Fitting a nanobody to the Thoeris protein ThsB

How do you grip a surface where hydrophobic side chains lie interspersed with charges of both signs? A binder has to cover the greasy parts while finding partners for the polar groups it takes away from water. That is the problem at this site on our target, a Thoeris ThsB TIR-like domain-containing protein from Gammaproteobacteria.

Here is the target: MNIFISYTLRDEMITVDHLKFISEVVSDYGKPFVDIIDNDAKDKQKFVIKQLDNSDLVVLLNTDSVSKSKWVRLEIDRANKNNTPVISIPLNGNQSINLNYINKYLRAELKKANKAFKSDSQRLPFSLRSKYRQALLTP

And here is the starting nanobody: QLQLVESGGGLVQAGGSMRLSCAASGSISGYLMGWHRQAPGKQRELVAAIFGGKIYYDDSVKGRFTISRDNTKNTVYLQMNSLKVEDTAVYYCARTLDPDGRPGFYWGQGTQVTVSS

In silico complex, binder last:
Amino acid sequence: MNIFISYTLRDEMITVDHLKFISEVVSDYGKPFVDIIDNDAKDKQKFVIKQLDNSDLVVLLNTDSVSKSKWVRLEIDRANKNNTPVISIPLNGNQSINLNYINKYLRAELKKANKAFKSDSQRLPFSLRSKYRQALLTP
Amino acid sequence: QLQLVESGGGLVQAGGSMRLSCAASGSISGYLMGWHRQAPGKQRELVAAIFGGKIYYDDSVKGRFTISRDNTKNTVYLQMNSLKVEDTAVYYCARTLDPDGRPGFYWGQGTQVTVSS
């Protein structure tokens, strides 16, 4: 399972240390892609789009600045166009990052997504995709 | 296109110190700046990064290396102390493409650092 991590650094809440931790957690469930860690390509934008189009799942670090990020907006819009499931980790309104919370929340959501991926060779039901889309609309 | 030019590399004895500089052709204010290194036969690895008030160091260099920036000179520094033979690498300066920290980096051409025993 290829897992794309969507985030922004604009609010200075997410750090490189946080992204390395999240990448390690995700690696227990599939192959993570974190742009600032994993992207050394010459055409950096095309590489990000390629990784996104090849992803089975997107994990969004939903901090307050996500609504201001053109890259997160493009990534989520493209995932929706591709019918790629999006898991949104609610970090809005938080003043600091709690790694224990992220670990628990992320593992719970990845376990659900991994079961759905393995037990159903078909695409996820429309109602489950709608649940993920509603999570993106929450500021 | 942004240009990044590293300088200050060379040969140094183990236990010695060296300061690397990275001059940018454009603004570094509001961007993540980083230093990566690539030893012979190894993958390029992130060594240090600075973004706003947040600093990252790889565990292998914590306490020995210090990243800093001068936004008025569009310059980033890497002060390397207590150098070890395993610090031998080409060191690359990097800046993110925009304030999101995305997508990826502009790269410099690199400067060689060689630590002799």

Numbering runs sequentially along each chain and follows no antibody scheme. Every structure and binding outcome here is a computational estimate, and none has been measured.

At the start, the binder's CDR2 lies along the target from L9 to K20, while CDR3 reaches target residues including R10, D35, W71 and E75. Each design makes one mutation in the baseline, the best design so far.

1. With G101F, predicted affinity is severely compromised. This CDR3 glycine just brushes target Y7, L9 and I36, and with phenylalanine there, no reliable binding arrangement emerges. The loop probably lacks room for a ring, or needs glycine's backbone freedom.

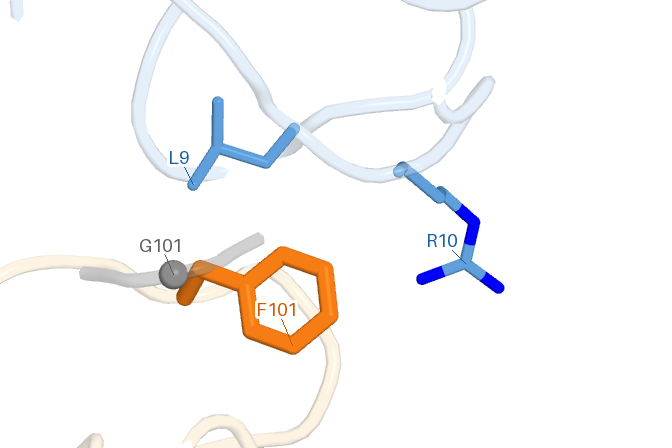
G101F is shown near target L9 and R10, with the old residue in gray, the new one in orange and the target's residues in blue. The close-ups each come from a single predicted structure, whose polar contacts are dashed; the discussion ignores those that don't recur across predictions.

2. Y56G leaves the binder's modelled hold far looser than the baseline's. The CDR2 tyrosine rests against V16, D17 and K20 on a target helix, and without it the binder cannot be placed with confidence. Losing that broad contact surface is the likely cause.

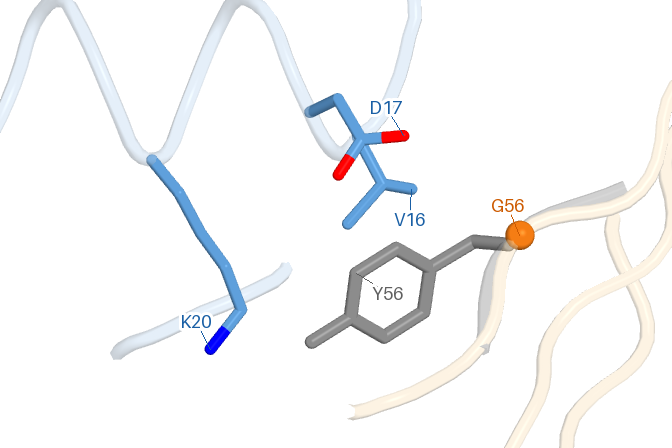
Y56G is laid onto the baseline's pose beside target V16, D17 and K20.

3. After L97N, the binder is predicted to bind tighter, and this becomes our baseline. The CDR3 leucine leans on target K44, whereas asparagine only grazes it. In the binder's framework, R44 gains a salt bridge to target D40, and L46 meets target V16. A smaller, polar residue may let the nanobody settle differently.

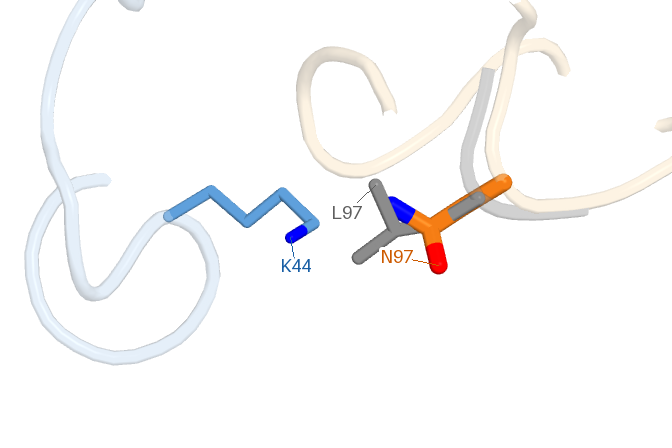
L97N is shown beside target K44.

4. D100N has a sharply diminished computed affinity. In CDR3, the aspartate hydrogen-bonds to target T8 and S69, pairs backbones with L9 and forms a salt bridge with R10. Asparagine is nearly the same shape, yet yields no dependable complex, which suggests that the negative charge matters.

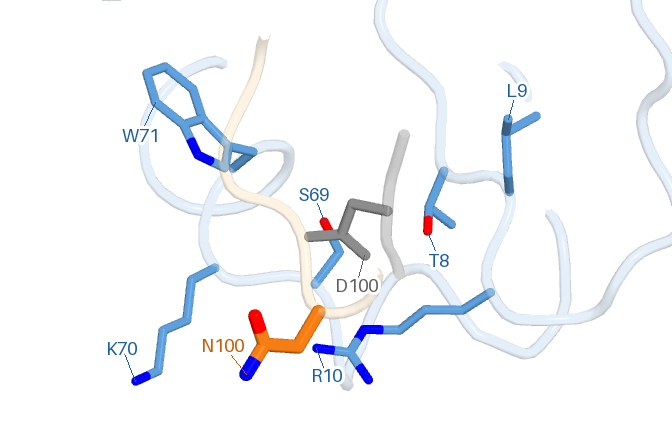
D100N is laid onto the baseline's pose among target T8, L9, R10, S69, K70 and W71.

5. A49V is a large predicted setback. The CDR2 alanine scarcely reaches target V16, while valine presses against it. Binder W107 regains a contact with target D40, but the framework links from R44 to target D40 and from L46 to target V16 disappear. The extra bulk may shift how the binder sits.

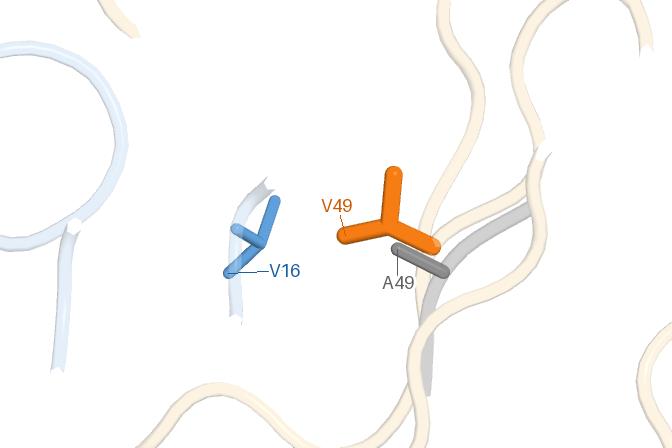
A49V is shown beside target V16.

6. Carrying Y56L, the binder is expected to be greatly impaired in binding. Where tyrosine covers target V16, D17 and K20, leucine gives no trustworthy placement. Hydrophobicity alone seems insufficient, perhaps because a branched side chain cannot stand in for a flat ring.

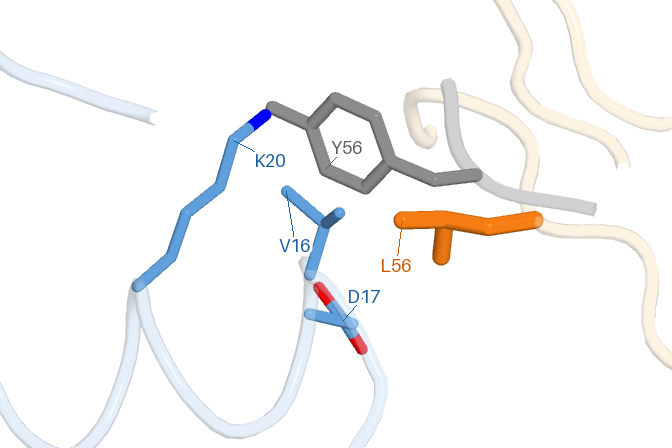
Y56L is shown with target V16, D17 and K20.

7. For K54R, predicted affinity is compromised. Arginine keeps this CDR2 lysine's contact with target T15 and adds a hydrogen bond to the backbone of target M13. The contacts do not explain the decline, but notice that an extra hydrogen bond guarantees nothing.

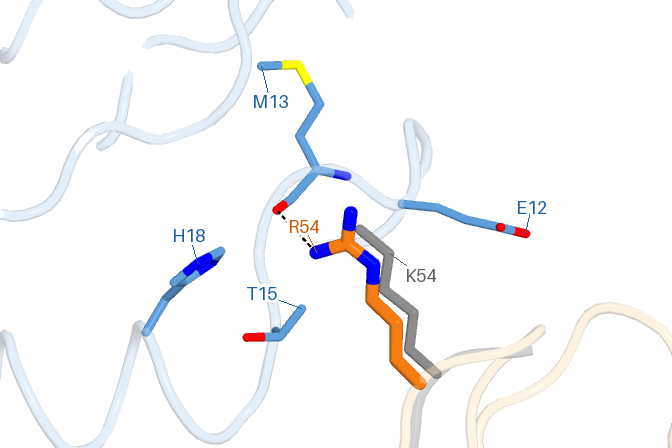
K54R is shown with target E12, M13, T15 and H18.

8. L32V makes the computed hold much looser. In CDR1, both side chains touch target I36. Binder T96 now joins in there, while binder L46 loses target V16. The shorter valine may draw the binder into a less favorable fit.

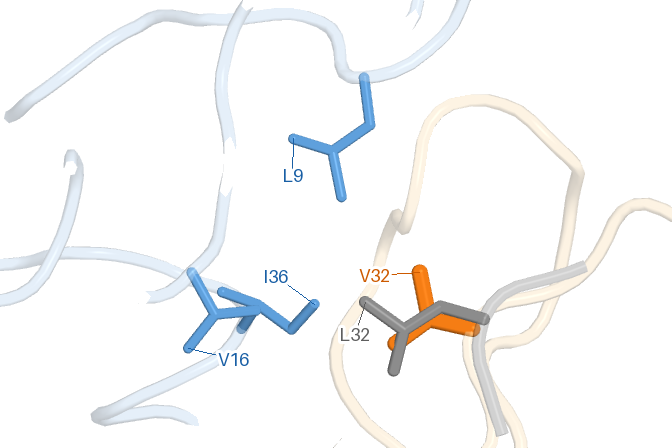
L32V is shown among target L9, V16 and I36.

9. After P103M, we expect looser binding. The CDR3 proline sits against target K44, Q45 and W71. Methionine trades K44 for V48 and makes a backbone hydrogen bond to target D35. Binder D100 also gains contact with target W71, and the backbone of binder G101 bonds to target Y7. These additions may not repay the loss of proline's rigidity.

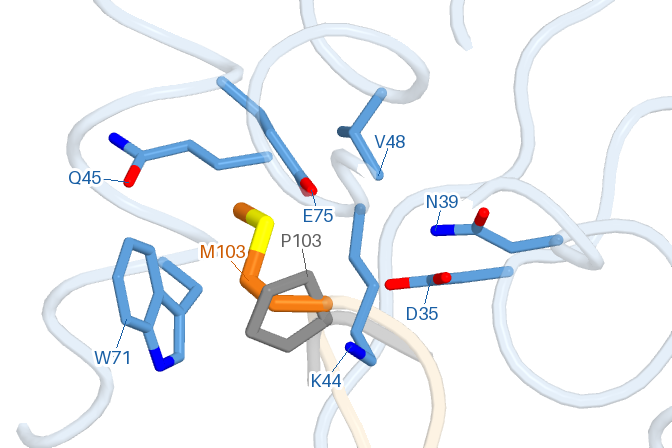
P103M is shown with target residues including D35, K44, Q45, V48 and W71.

10. F51L improves predicted affinity over the baseline, so we carry it forward with L97N. Leucine keeps this CDR2 position's contacts with target L9 and E12. Meanwhile, binder L32 reaches target L9, and binder K54 hydrogen-bonds to the backbone of target M13. Plausibly, the smaller side chain lets its neighbors move closer.

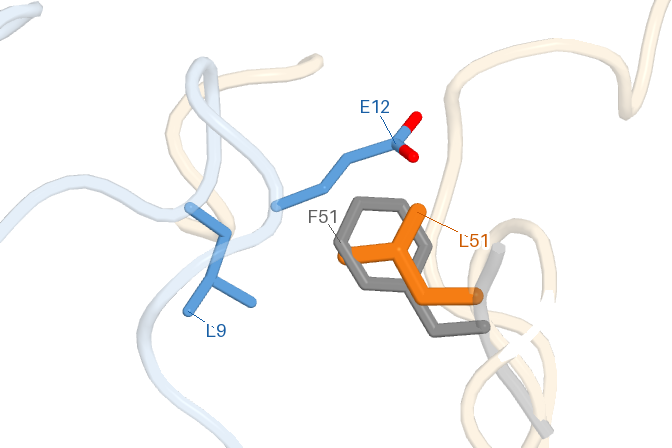
F51L is shown beside target L9 and E12.

11. G101A is a major setback in modelled binding. Glycine now skims target Y7, L9 and D35. Alanine pushes up against L9, and binder K54 loses its bond to the backbone of target M13. Even a methyl group appears to be more than this part of the loop can accommodate.

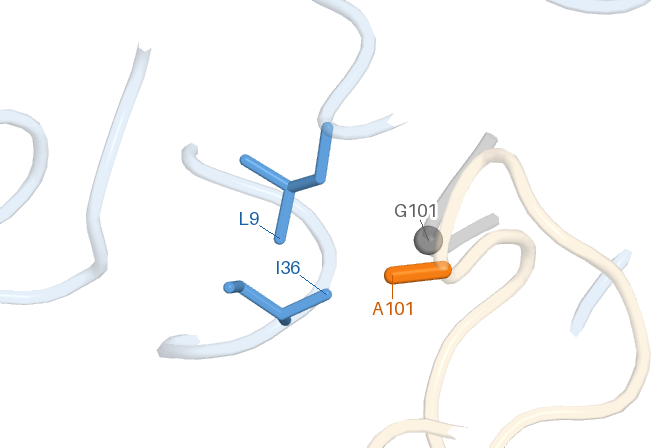
G101A is shown near target L9 and I36.

12. With G104A, predicted binding is badly impaired. This CDR3 glycine hydrogen-bonds through its backbone to target D35, and the alanine design finds no convincing way to dock. The methyl may crowd the contact or disfavor the backbone shape it requires.

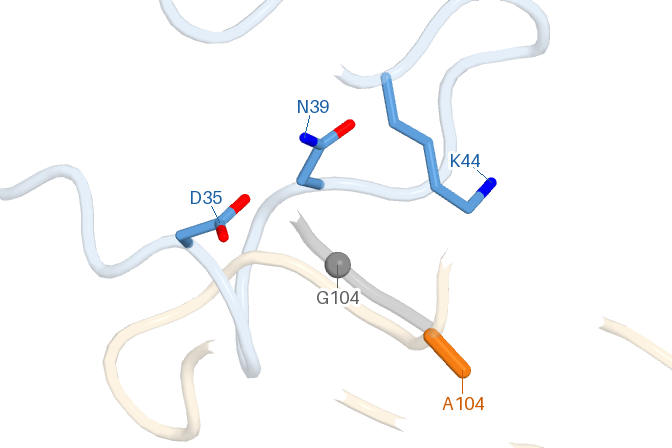
G104A is laid onto the baseline's pose near target D35, N39 and K44.

13. For P103H, computed affinity falls. Histidine retains proline's contacts with target K44, Q45 and W71, and hydrogen-bonds to Q45. Its backbone bonds to target D35, as that of binder G101 does to target Y7. Again, extra bonds seem not to make up for a more flexible loop.

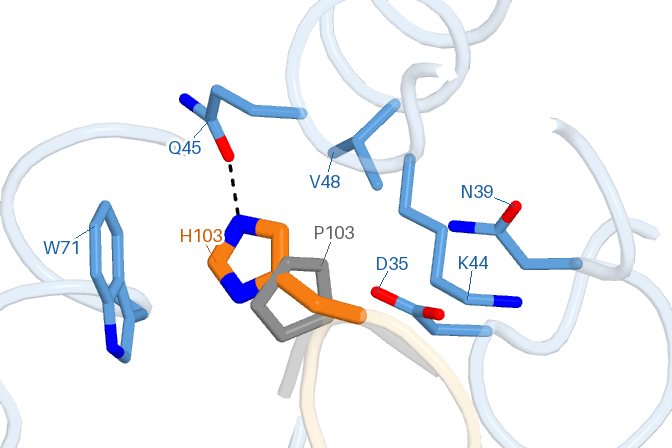
P103H is shown with target D35, N39, K44, Q45, V48 and W71.

14. P103N leaves the predicted hold looser than the baseline's. Asparagine keeps target Q45 and W71 but gives up K44. The same backbone bonds to target D35 and Y7 appear, and binder D100 nestles against target T8. Chemically different replacements all fall short, which points to proline's constraint on the backbone.

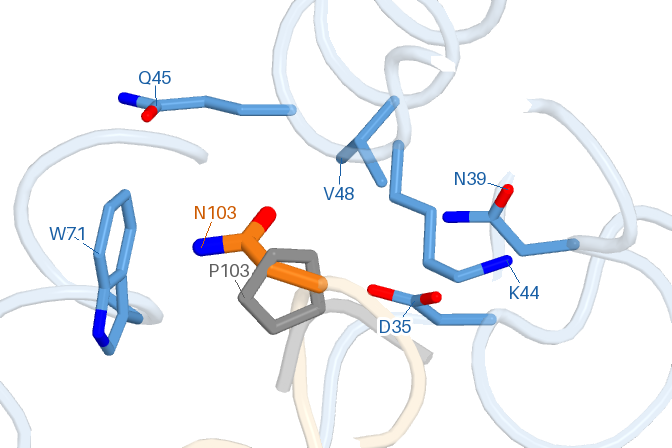
P103N is shown with target D35, N39, K44, Q45, V48 and W71.

15. After K54V, the binder is expected to bind far more loosely. In the current baseline, lysine lies against target T15 and hydrogen-bonds to the backbones of E12 and M13. With valine, the binder's position becomes uncertain, probably because a short, nonpolar side chain cannot supply those bonds.

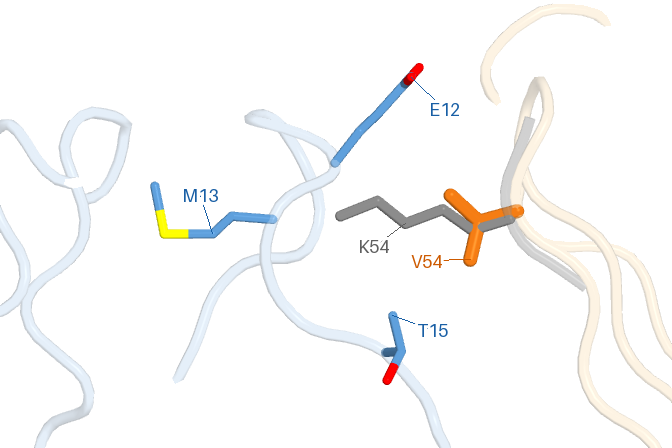
K54V is laid onto the baseline's pose beside target E12, M13 and T15.

16. Y106V improves modelled affinity, and it joins L97N and F51L in the baseline. Neither residue at this CDR3 position keeps a consistent contact with the target. Binder R102 settles against target E75 but loses its salt bridge to D35, and binder L32 leaves target I36. These changes do not clearly explain the gain, which may come indirectly through loop shape.

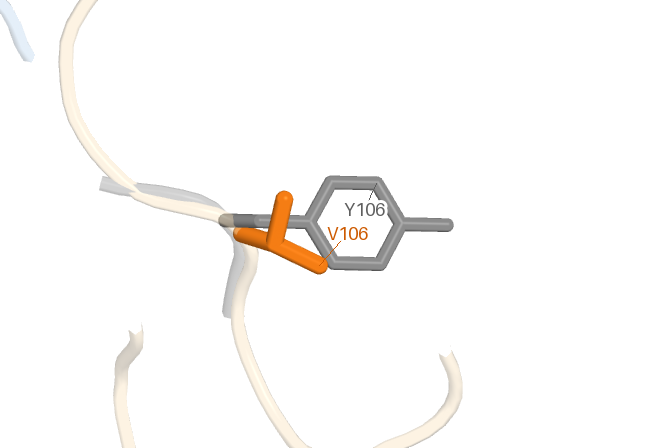
Y106V is shown, with no target residue close enough to draw.

17. Y56F is about neutral for predicted binding, so the baseline keeps its tyrosine. Phenylalanine covers the same target residues, V16, D17 and K20. Set beside the glycine and leucine designs, this suggests that the aromatic ring does the work and the hydroxyl adds little.

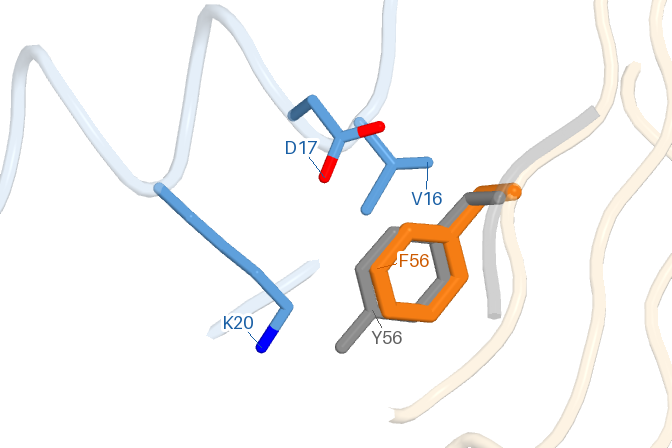
Y56F is shown with target V16, D17 and K20.

The best design of the series therefore carries F51L, L97N and Y106V. It is predicted to bind far better than the start, and its interface is modelled with confidence.

Here is its sequence: QLQLVESGGGLVQAGGSMRLSCAASGSISGYLMGWHRQAPGKQRELVAAILGGKIYYDDSVKGRFTISRDNTKNTVYLQMNSLKVEDTAVYYCARTNDPDGRPGFVWGQGTQVTVSS

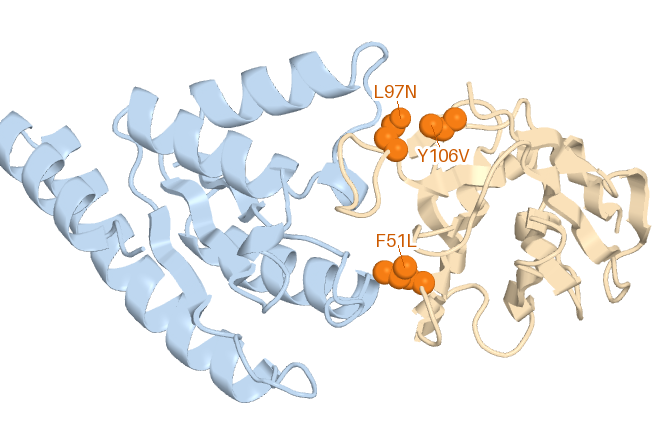
The whole final complex is shown with the target in pale blue, the binder in pale orange and the side chains changed by F51L, L97N and Y106V as orange spheres.

So what does this target want? In the binder's CDR3, the predictions favor a negative D100 facing target T8, R10 and S69, glycines at 101 and 104, and proline at 103 against target K44, Q45 and W71. Binder R102 pairs with target E75 and binder F105 covers target I36, though neither is varied here. In CDR2, the predictions favor an aromatic ring at 56 against the target helix, lysine at 54 to reach the target backbone, and leucine over phenylalanine at 51. Elsewhere in the binder, they prefer leucine at 32, asparagine at 97 and valine at 106.

They argue against adding bulk at 49, 101 or 104, neutralizing 100, shortening 32 or 54, removing the ring at 56, and trading the proline at 103 for extra hydrogen bonds.